Substitutions in a nanobody designed against Shewanella DsrE

The surface covered by the binder lay on the sulfur reduction protein DsrE from Shewanella, where short helical segments, a loop and neighbouring strands formed a patch of mixed polar and hydrophobic character. All structures and binding outcomes described here were computed, and none was measured.

Target sequence: MKQIAVIFRTAPHRNGKAREGLEFALLAANLDQQVSLIFLDEGIFNLLAAQQPELIGNKDYIASFKAVDFYDIEPVLVAEEALAKFSLTQADLLYPASVSNAASIQQHLQSVDEVLVF

Starting nanobody (VHH) sequence: QVQLVESGGGLVQAGGSLRLSCAASGSTNIARVMGWYRQAPGKQREVVATSYLLGGPAYADSVKGRFTISRDNDKNTVDLQMNNLKPEDTADYYCRAIFIGSGGRRVSYWGQGTQVTVSS

Predicted complex (target, then binder):
């Protein structure tokens, strides 16, 4: 079983990268890999839109995001620096994630077998 | 420490009904996510139904229309009403709850499971 970290750096709109990252994460988890999710930069907006398809204009994305709970995908991390940059807190997130500092995220990334960025 | 206790499993004839219940104790916070999973022998664990604090429930395709999830936020309980049961629903059923703890940390807890057997 490989440990795979999937990093989301882009918002859930227009370019399809967030959808690609989520689809990859679900595929990897379905193939019995240990998947973690990390939200950095504008990627944190994916955690605001997870339960509100109208905000991202794509119902398939929301259905896919709810599928994260179909698997044991852990940890789910969000960068405290990114939240602060956009004046957001844990309470603003519609999908629960651990608020983590840069050092903790770096340590996690050093512990996994593969890292993919979207 | 949070503990999840499931109840309501048992043996039932095909076409019958069961109601599973799960209570989370040891936390004053409301769980952000509570759900039911199942695992049949020799198969991977799968989600059955999930209740989100913010948003509507989600169901596996195989149980839509037969199973209904409901939660009580004040008691941190989640129930699964299972109607029109089929032999294929035979499995160990597990409760899961996700909380936000101190420091904004996401923490996931699992129950010990309750067995559901549906005889034909």
């Amino acid at each position: 079983m490989k440990q795979i970290a999937v990093i989301f750096r882009t918002a859930p709109h227009r370019n399809g990268k967030a959808r690609e990252g989520l689809e990859f994460a679900l595929l990897a988890a379905n193939l019995d890999q240990q998947v973690s999710l990390i939200f950095l930069d504008e990627g944190i907006f994916n955690l605001l839109a997870a339960q509100q398809p109208e905000l991202i204009g794509n119902k398939d994305y929301i259905a896919s995001f709810k599928a994260v709970d179909f698997y044991d995908i852990e940890p789910v991390l969000v960068a405290e620096e990114a939240l602060a940059k956009f004046s957001l807190t844990q309470a603003d997130l519609l999908y629960p994630a651990s608020v983590s500092n840069a050092a903790s995220i770096q340590q996690h990334l050093q512990s996994v077998d593969e890292v993919l960025v979207f | 420490q949070v503990q999840l206790v499931e109840s309501g499993g048992g043996l039932v004839q095909a076409g019958g009904s069961l109601r599973l219940s799960c209570a989370a104790s040891g936390s004053t916070n409301i769980a952000r996510v509570m759900g039911w999973y199942r695992q049949a022998p020799g198969k991977q664990r799968e989600v059955v139904a999930t209740s989100y604090l913010l948003g509507g429930p989600a169901y596996a395709d195989s149980v839509k229309g037969r199973f209904t999830i409901s939660r009580d936020n004040d008691k941190n309980t989640v129930d699964l009403q299972m109607n029109n049961l089929k032999p294929e629903d035979t499995a160990d059923y597990y409760c899961r709850a996700i909380f936000i703890g101190s420091g904004g940390r996401r923490v996931s807890y699992w129950g010990q499971g309750t067995q559901v057997t549906v005889s034909s």

Residues are numbered sequentially along each chain, without an antibody numbering scheme. Each trial made substitutions in the best nanobody so far, called the parent sequence, and was compared with it.

The first trial was Ser108Glu, at a CDR3 serine that only grazed the target's Glu74. The variant was a far poorer predicted binder and could not be placed reliably on the target. Repulsion between the new carboxylate and Glu74 was a plausible cause.

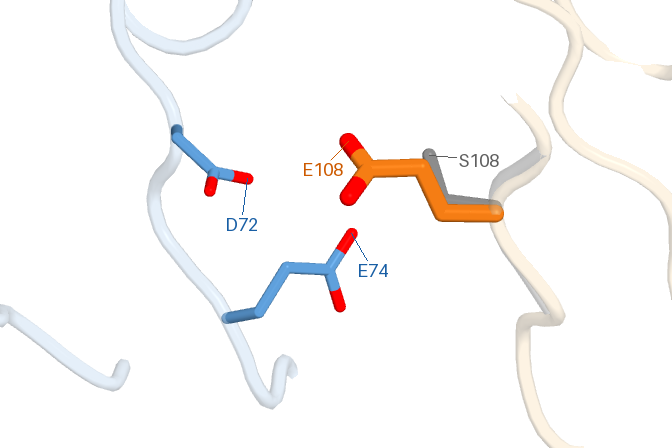
Ser108Glu overlaid on the parent's pose, with the old side chain in gray, the new one in orange and target Asp72 and Glu74 in blue. These views use one predicted model apiece and draw its polar contacts as dashes; the text goes by what most predictions agree on, which may be fewer bonds.

The second trial paired Tyr52Gly with Arg96Ser. In CDR2, Tyr52 rested against the target's Gln51 and hydrogen-bonded to its Asp69, while Arg96 of CDR3 formed a salt bridge with target Glu74. The predicted effect was strongly negative, and no dependable binding mode emerged. Both substitutions removed a partner for an acidic target residue, so either could have been responsible.

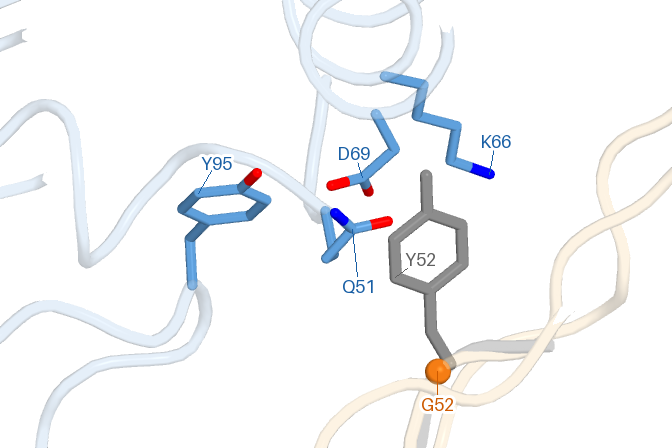
Tyr52Gly overlaid on the parent's pose near target Gln51, Lys66, Asp69 and Tyr95.

Ile98Leu and Gly103Ile followed, both in CDR3. Ile98 lay against the target's Pro96, and Gly103 brushed its Val99. Predicted binding was essentially unchanged, and the parent sequence was kept. Leu98 preserved the proline contact, as might be expected of a similar aliphatic residue, and Ile103 found no consistent partner.

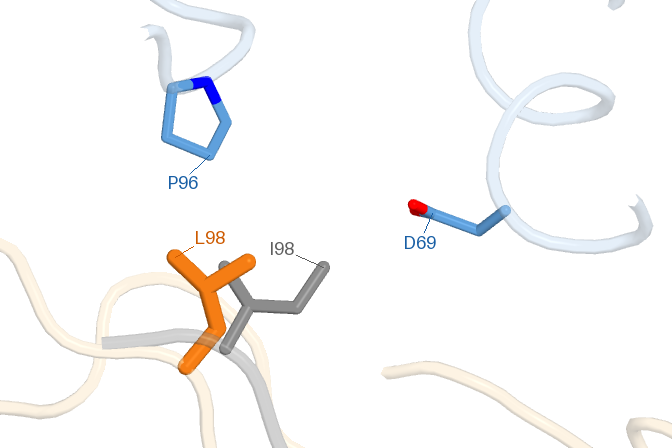
Ile98Leu beside target Asp69 and Pro96.

The fourth trial combined Gly104Ser and Arg106Tyr in CDR3. The backbone of Gly104 hydrogen-bonded to the target's Gln90 and to the backbone of its Val99. Arg106 formed a salt bridge with target Glu74, lay across Val76, Tyr95, Ala97 and Ser98, and hydrogen-bonded to Pro96 and Ser98. This variant came out far behind in the prediction, with no trustworthy placement. Losing the arginine was the likelier cause, since tyrosine has neither its charge nor its flexible reach, though the two changes were not separated.

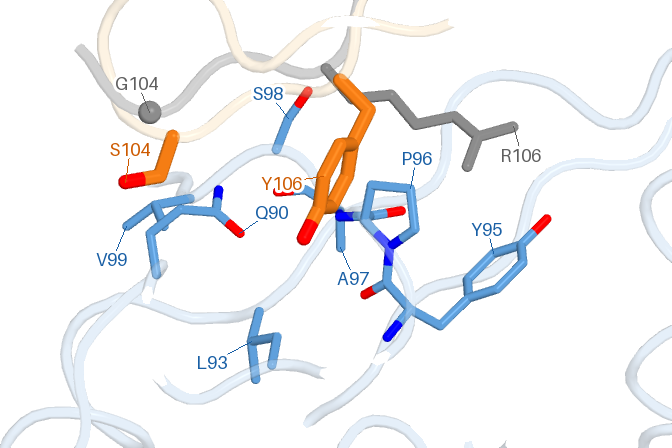
Arg106Tyr and Gly104Ser overlaid on the parent's pose near target Gln90 and the stretch from Tyr95 to Val99.

Next came Arg32Ile, at a CDR1 arginine that hydrogen-bonded to the backbone of the target's Gln90 and leaned on its Pro96. The variant was predicted to bind much more weakly, and its position on the target became uncertain. Isoleucine offers a hydrophobic surface but no side-chain hydrogen-bond donor, which suggested that the arginine's reach to the target backbone mattered.

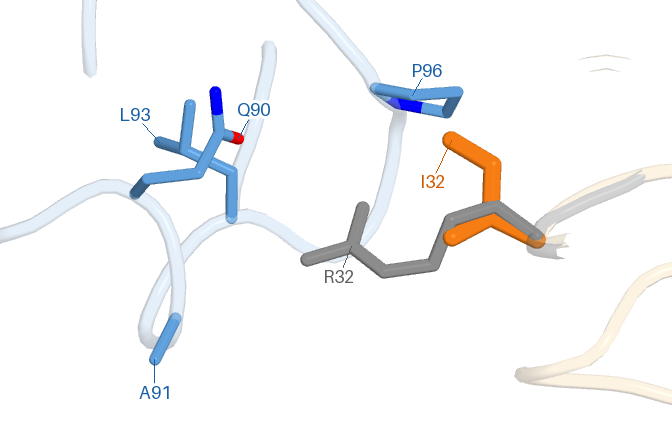
Arg32Ile overlaid on the parent's pose near target Gln90, Leu93 and Pro96.

The sixth trial returned to that arginine with Arg32Gly and added Ser108Asn, at the serine on the fringe of target Glu74. The result was a much poorer predicted binder, again without a reliable pose. Removal of the arginine could account for this by itself, so little was learned about Asn108.

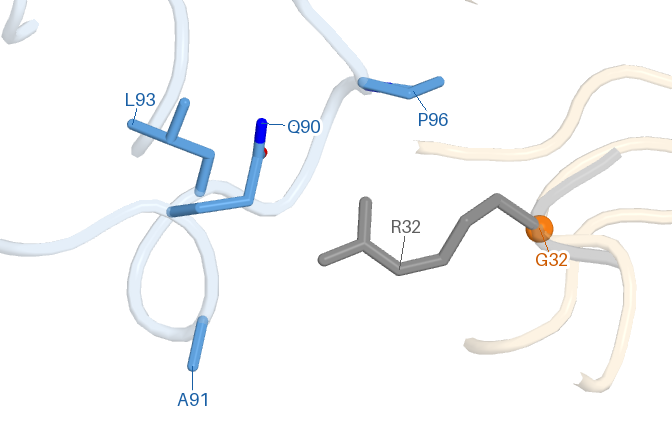
Arg32Gly overlaid on the parent's pose near target Gln90, Leu93 and Pro96.

Tyr52Phe and Gly104His were then tried together, replacing the tyrosine that met target Gln51 and Asp69 and the glycine whose backbone bonded to target Gln90 and Val99. The pair came out behind in the prediction, and the modelled complex was unreliable. Phenylalanine lacks the hydroxyl that could bond to Asp69, and a histidine ring may have been awkward so close to the target strand.

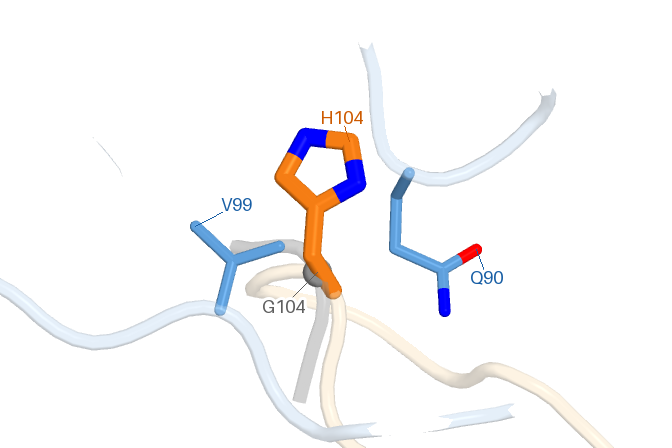
Gly104His beside target Gln90 and Val99.

The eighth trial made Gly55Leu and Pro57Glu, at two CDR2 positions with no persistent target contact. The variant was predicted to bind more tightly and became the parent sequence. Leu55 settled against the target's Lys66, Leu94 and Tyr95, and the backbones of both new residues hydrogen-bonded to Lys66. Elsewhere, binder Ala58 reached target Phe70 and binder Arg106 gained a salt bridge with target Asp69, while binder Tyr37 and Tyr52 lost contacts with target Asp69 and Gln51, respectively. Added hydrophobic burial and a better-seated loop probably outweighed the losses, but neither substitution could be credited alone.

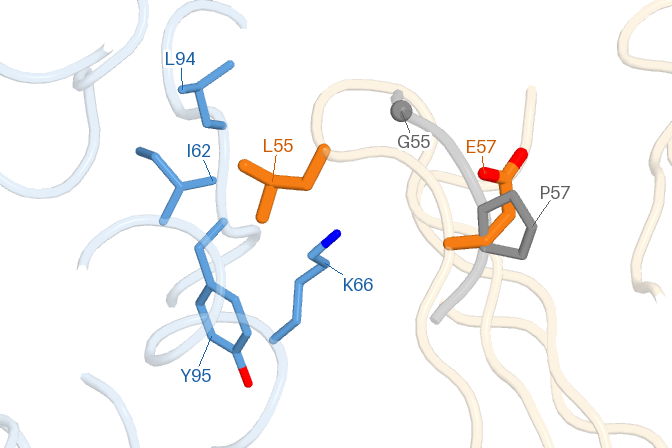
Gly55Leu and Pro57Glu near target Ile62, Lys66, Leu94 and Tyr95.

Val33Ile and Gly101Thr came next. Val33 of CDR1 touched the target's Pro96, whereas Gly101 of CDR3 had no regular partner. The predicted effect was positive, and both were carried forward. Ile33 kept the proline contact, and Thr101 made no lasting one. Binder Arg32 gained a hydrogen bond to the backbone of target Leu94, and binder Tyr37 and Tyr52 made further contact with target Asp69, although Leu55 no longer pressed against target Lys66. The larger isoleucine may have improved the fit, or the threonine may have stiffened CDR3.

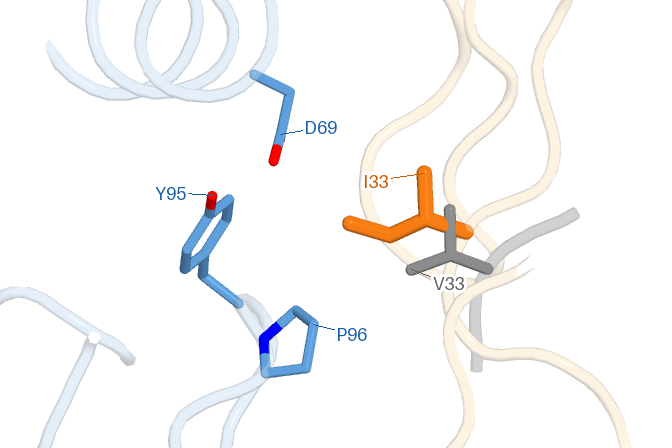
Val33Ile beside target Asp69, Tyr95 and Pro96.

The tenth trial joined Arg32Gln to Leu55Ile. Arg32 now hydrogen-bonded to the backbone of target Leu93 and Leu94 as well as touching Pro96, and Leu55 lay against target Leu94 and Tyr95 with its backbone bonded to Lys66. Binding was predicted to be far weaker. Gln32 retained only the proline contact, and Ile55 touched target Ala50 and Leu94 but lost Tyr95 and Lys66. Glutamine was perhaps too short to replace arginine, and the β-branched isoleucine may also have fitted poorly.

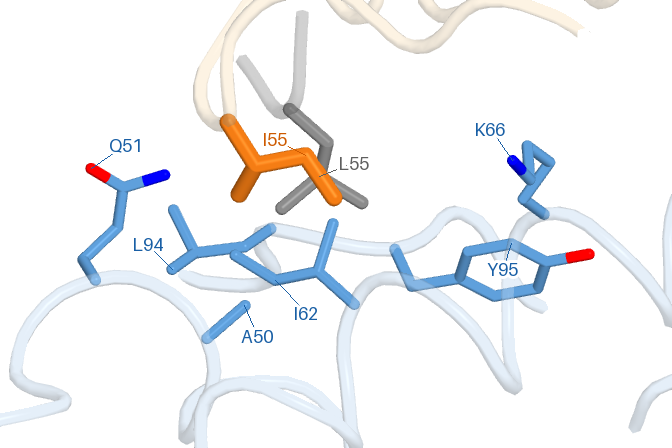
Leu55Ile among target Ala50, Lys66, Leu94 and Tyr95.

Gly104Asn was tested alone, at the glycine whose backbone bonded to target Gln90 and Val99. It gave a better predicted binder, which became the parent sequence. Asn104 kept those hydrogen bonds and also lay against both target residues. A compact polar side chain apparently added contact without disturbing the backbone pairing.

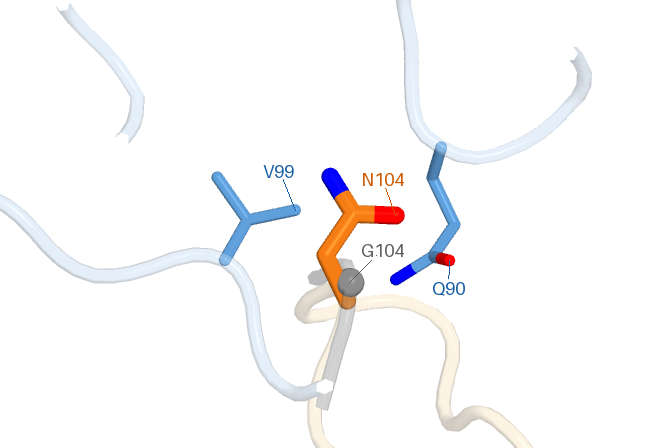
Gly104Asn beside target Gln90 and Val99.

The twelfth trial combined Ile33Arg with Leu55Ile. Ile33 rested on the target's Pro96, and Leu55 contacted its Ala50, Leu94 and Tyr95 while bonding to Lys66. The variant fell far behind in the prediction and had no dependable pose. A long, charged residue probably suited the proline contact badly, although Ile55, present in an earlier setback too, may have contributed.

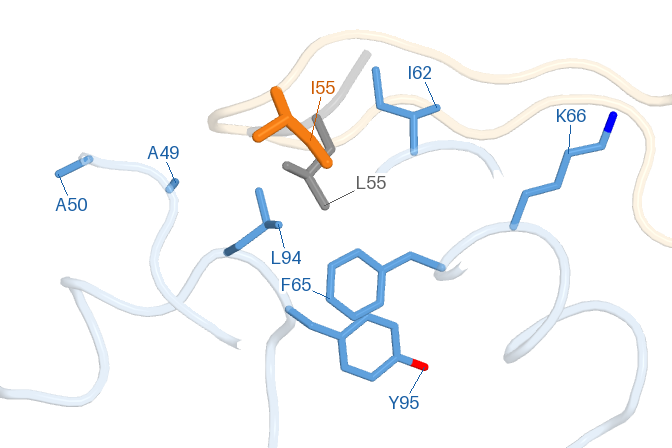
Leu55Ile among target Ala50, Ile62, Lys66, Leu94 and Tyr95.

Arg32Ile was then paired with Leu54Trp. The arginine held the target backbone at Leu93 and Leu94, and Leu54 of CDR2 touched the same Leu94. The predicted effect was heavily negative, leaving the placement in doubt. Because Arg32Ile had been damaging alone, the tryptophan could not be judged.

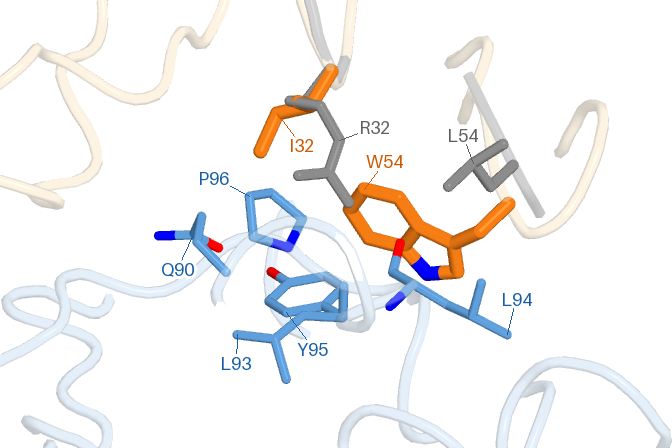
Leu54Trp and Arg32Ile overlaid on the parent's pose near target Leu93, Leu94, Tyr95 and Pro96.

The fourteenth trial made Asn104Ser and Arg105Leu. Asn104 engaged target Gln90 and Val99, while its CDR3 neighbour Arg105 only skimmed target Ser98. The variant came out level in the prediction and was not adopted. Ser104 reproduced the asparagine's contacts, and Leu105 stayed peripheral. Serine thus seemed acceptable here, pointing further to Arg106Tyr as the problem in the fourth trial.

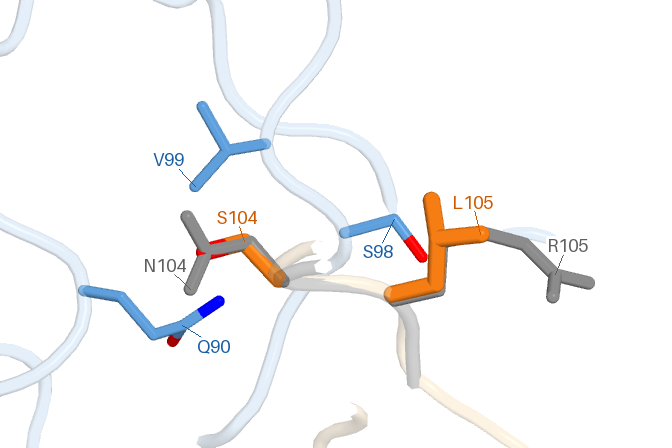
Asn104Ser and Arg105Leu beside target Gln90, Ser98 and Val99.

Ile33Val and Arg96Glu followed. Ile33 lay on the target's Pro96, and the binder's Arg96 by now had only a glancing contact with target Asp69. The variant was predicted to bind much more weakly and could not be positioned with confidence. Valine had supported a modelled complex in earlier parents, so suspicion fell mainly on placing a negative charge near Asp69.

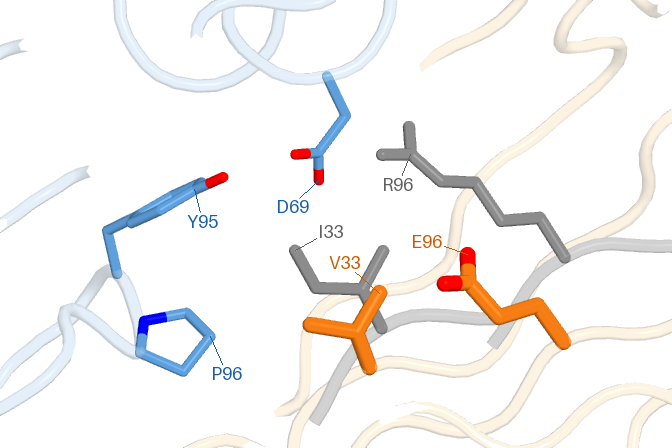
Ile33Val and Arg96Glu near target Asp69, Tyr95 and Pro96.

The sixteenth trial was Asn104Ile, at the asparagine that contacted and hydrogen-bonded to target Gln90 and Val99. This was a poorer predicted binder. Ile104 kept its backbone pairing and side-chain contact with Val99 but lost Gln90 altogether. A branched hydrophobic residue seemed to suit the valine but not the polar glutamine.

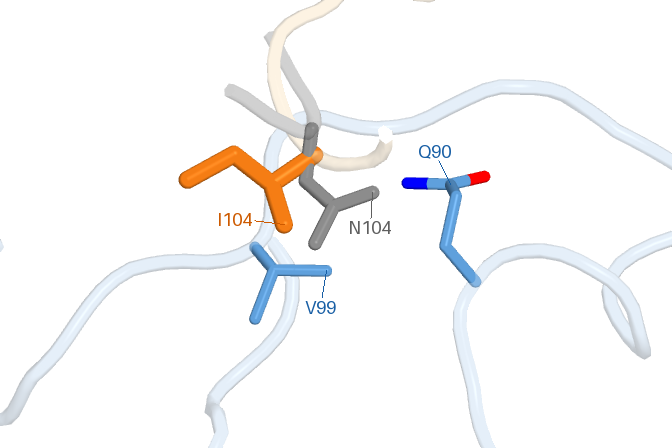
Asn104Ile beside target Gln90 and Val99.

Leu55Tyr and Ala58Glu were made together in CDR2. Leu55 sat among target Ala50, Leu94 and Tyr95 with its backbone bonded to Lys66, and Ala58 touched that lysine. The pair came out well behind in the prediction. Glu58 formed a salt bridge with Lys66, but Tyr55 lay against target Ile62 and Lys66, giving up the leucine's hydrophobic partners and backbone bond. The ring was probably too large for that site, and the new ion pair was not enough to rescue the variant.

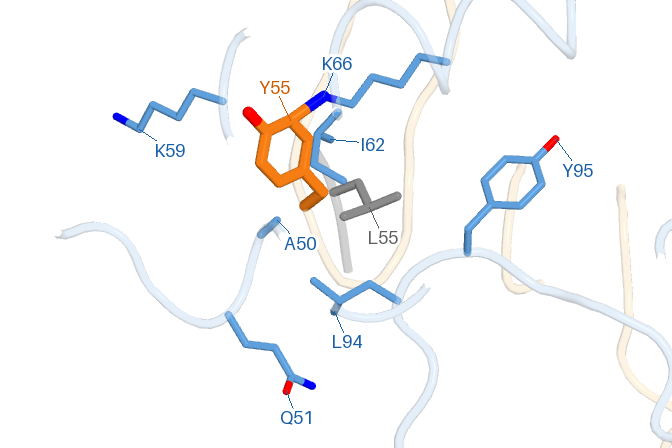
Leu55Tyr among target Ala50, Ile62, Lys66, Leu94 and Tyr95.

The eighteenth trial paired Ile100Pro with Asn104Tyr in CDR3. Ile100 lay against target Gln90 and Pro96, and Asn104 spanned target Gln90 and Val99. Predicted binding was far weaker, with no credible placement. Proline may have distorted the loop, and tyrosine, like histidine before it, may have been too bulky at position 104.

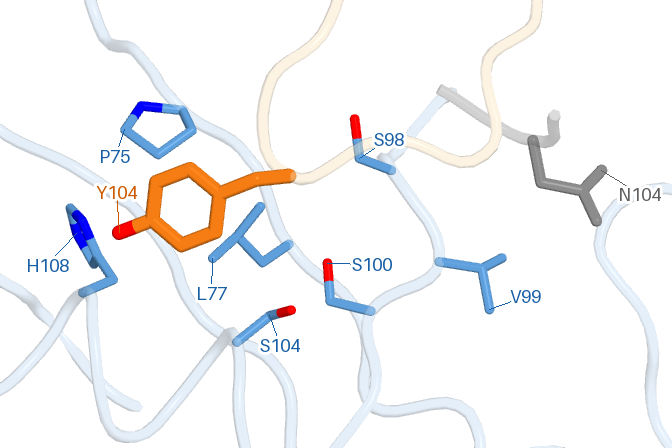
Asn104Tyr overlaid on the parent's pose near target Ser98, Val99 and Ser100.

The best design overall came from the eleventh trial and carried Val33Ile, Gly55Leu, Pro57Glu, Gly101Thr and Gly104Asn. It was predicted to bind far more tightly than the starting nanobody, and its interface was modelled with confidence.

Final nanobody sequence: QVQLVESGGGLVQAGGSLRLSCAASGSTNIARIMGWYRQAPGKQREVVATSYLLLGEAYADSVKGRFTISRDNDKNTVDLQMNNLKPEDTADYYCRAIFITSGNRRVSYWGQGTQVTVSS

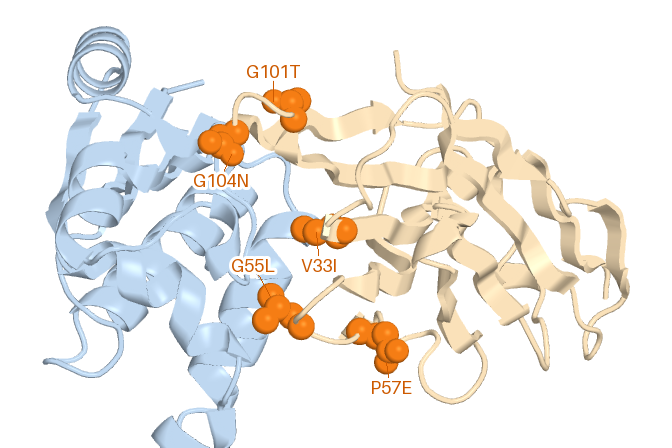
The final complex, with the target in pale blue, the binder in pale orange and the side chains that differ from the start as orange spheres.

Taken together, the predictions favored a binder that gripped the target from Leu93 to Val99 while also holding its Lys66 and Asp69. Arginine was preferred at binder position 32, where it reached the target backbone, and a compact polar residue at 104, asparagine or probably serine, which met both Gln90 and Val99 of the target. Evidence from paired substitutions supported Arg106 across target Asp69 and Tyr95 to Ser98, Tyr52 as a hydrogen-bond partner for target Asp69, and Leu55 against target Ala50, Leu94 and Tyr95. Aliphatic residues at binder positions 33 and 100 covered target Pro96, and Glu57 bonded to target Lys66 through its backbone.

The predictions disfavored replacing Arg32, putting isoleucine at 104, and placing glutamate at 108 near target Glu74. With less certainty, since each came with another substitution, they also argued against acid or serine at binder position 96, rings at 104, isoleucine or tyrosine at 55, arginine at 33, proline at 100, and the loss of Tyr52 or Arg106.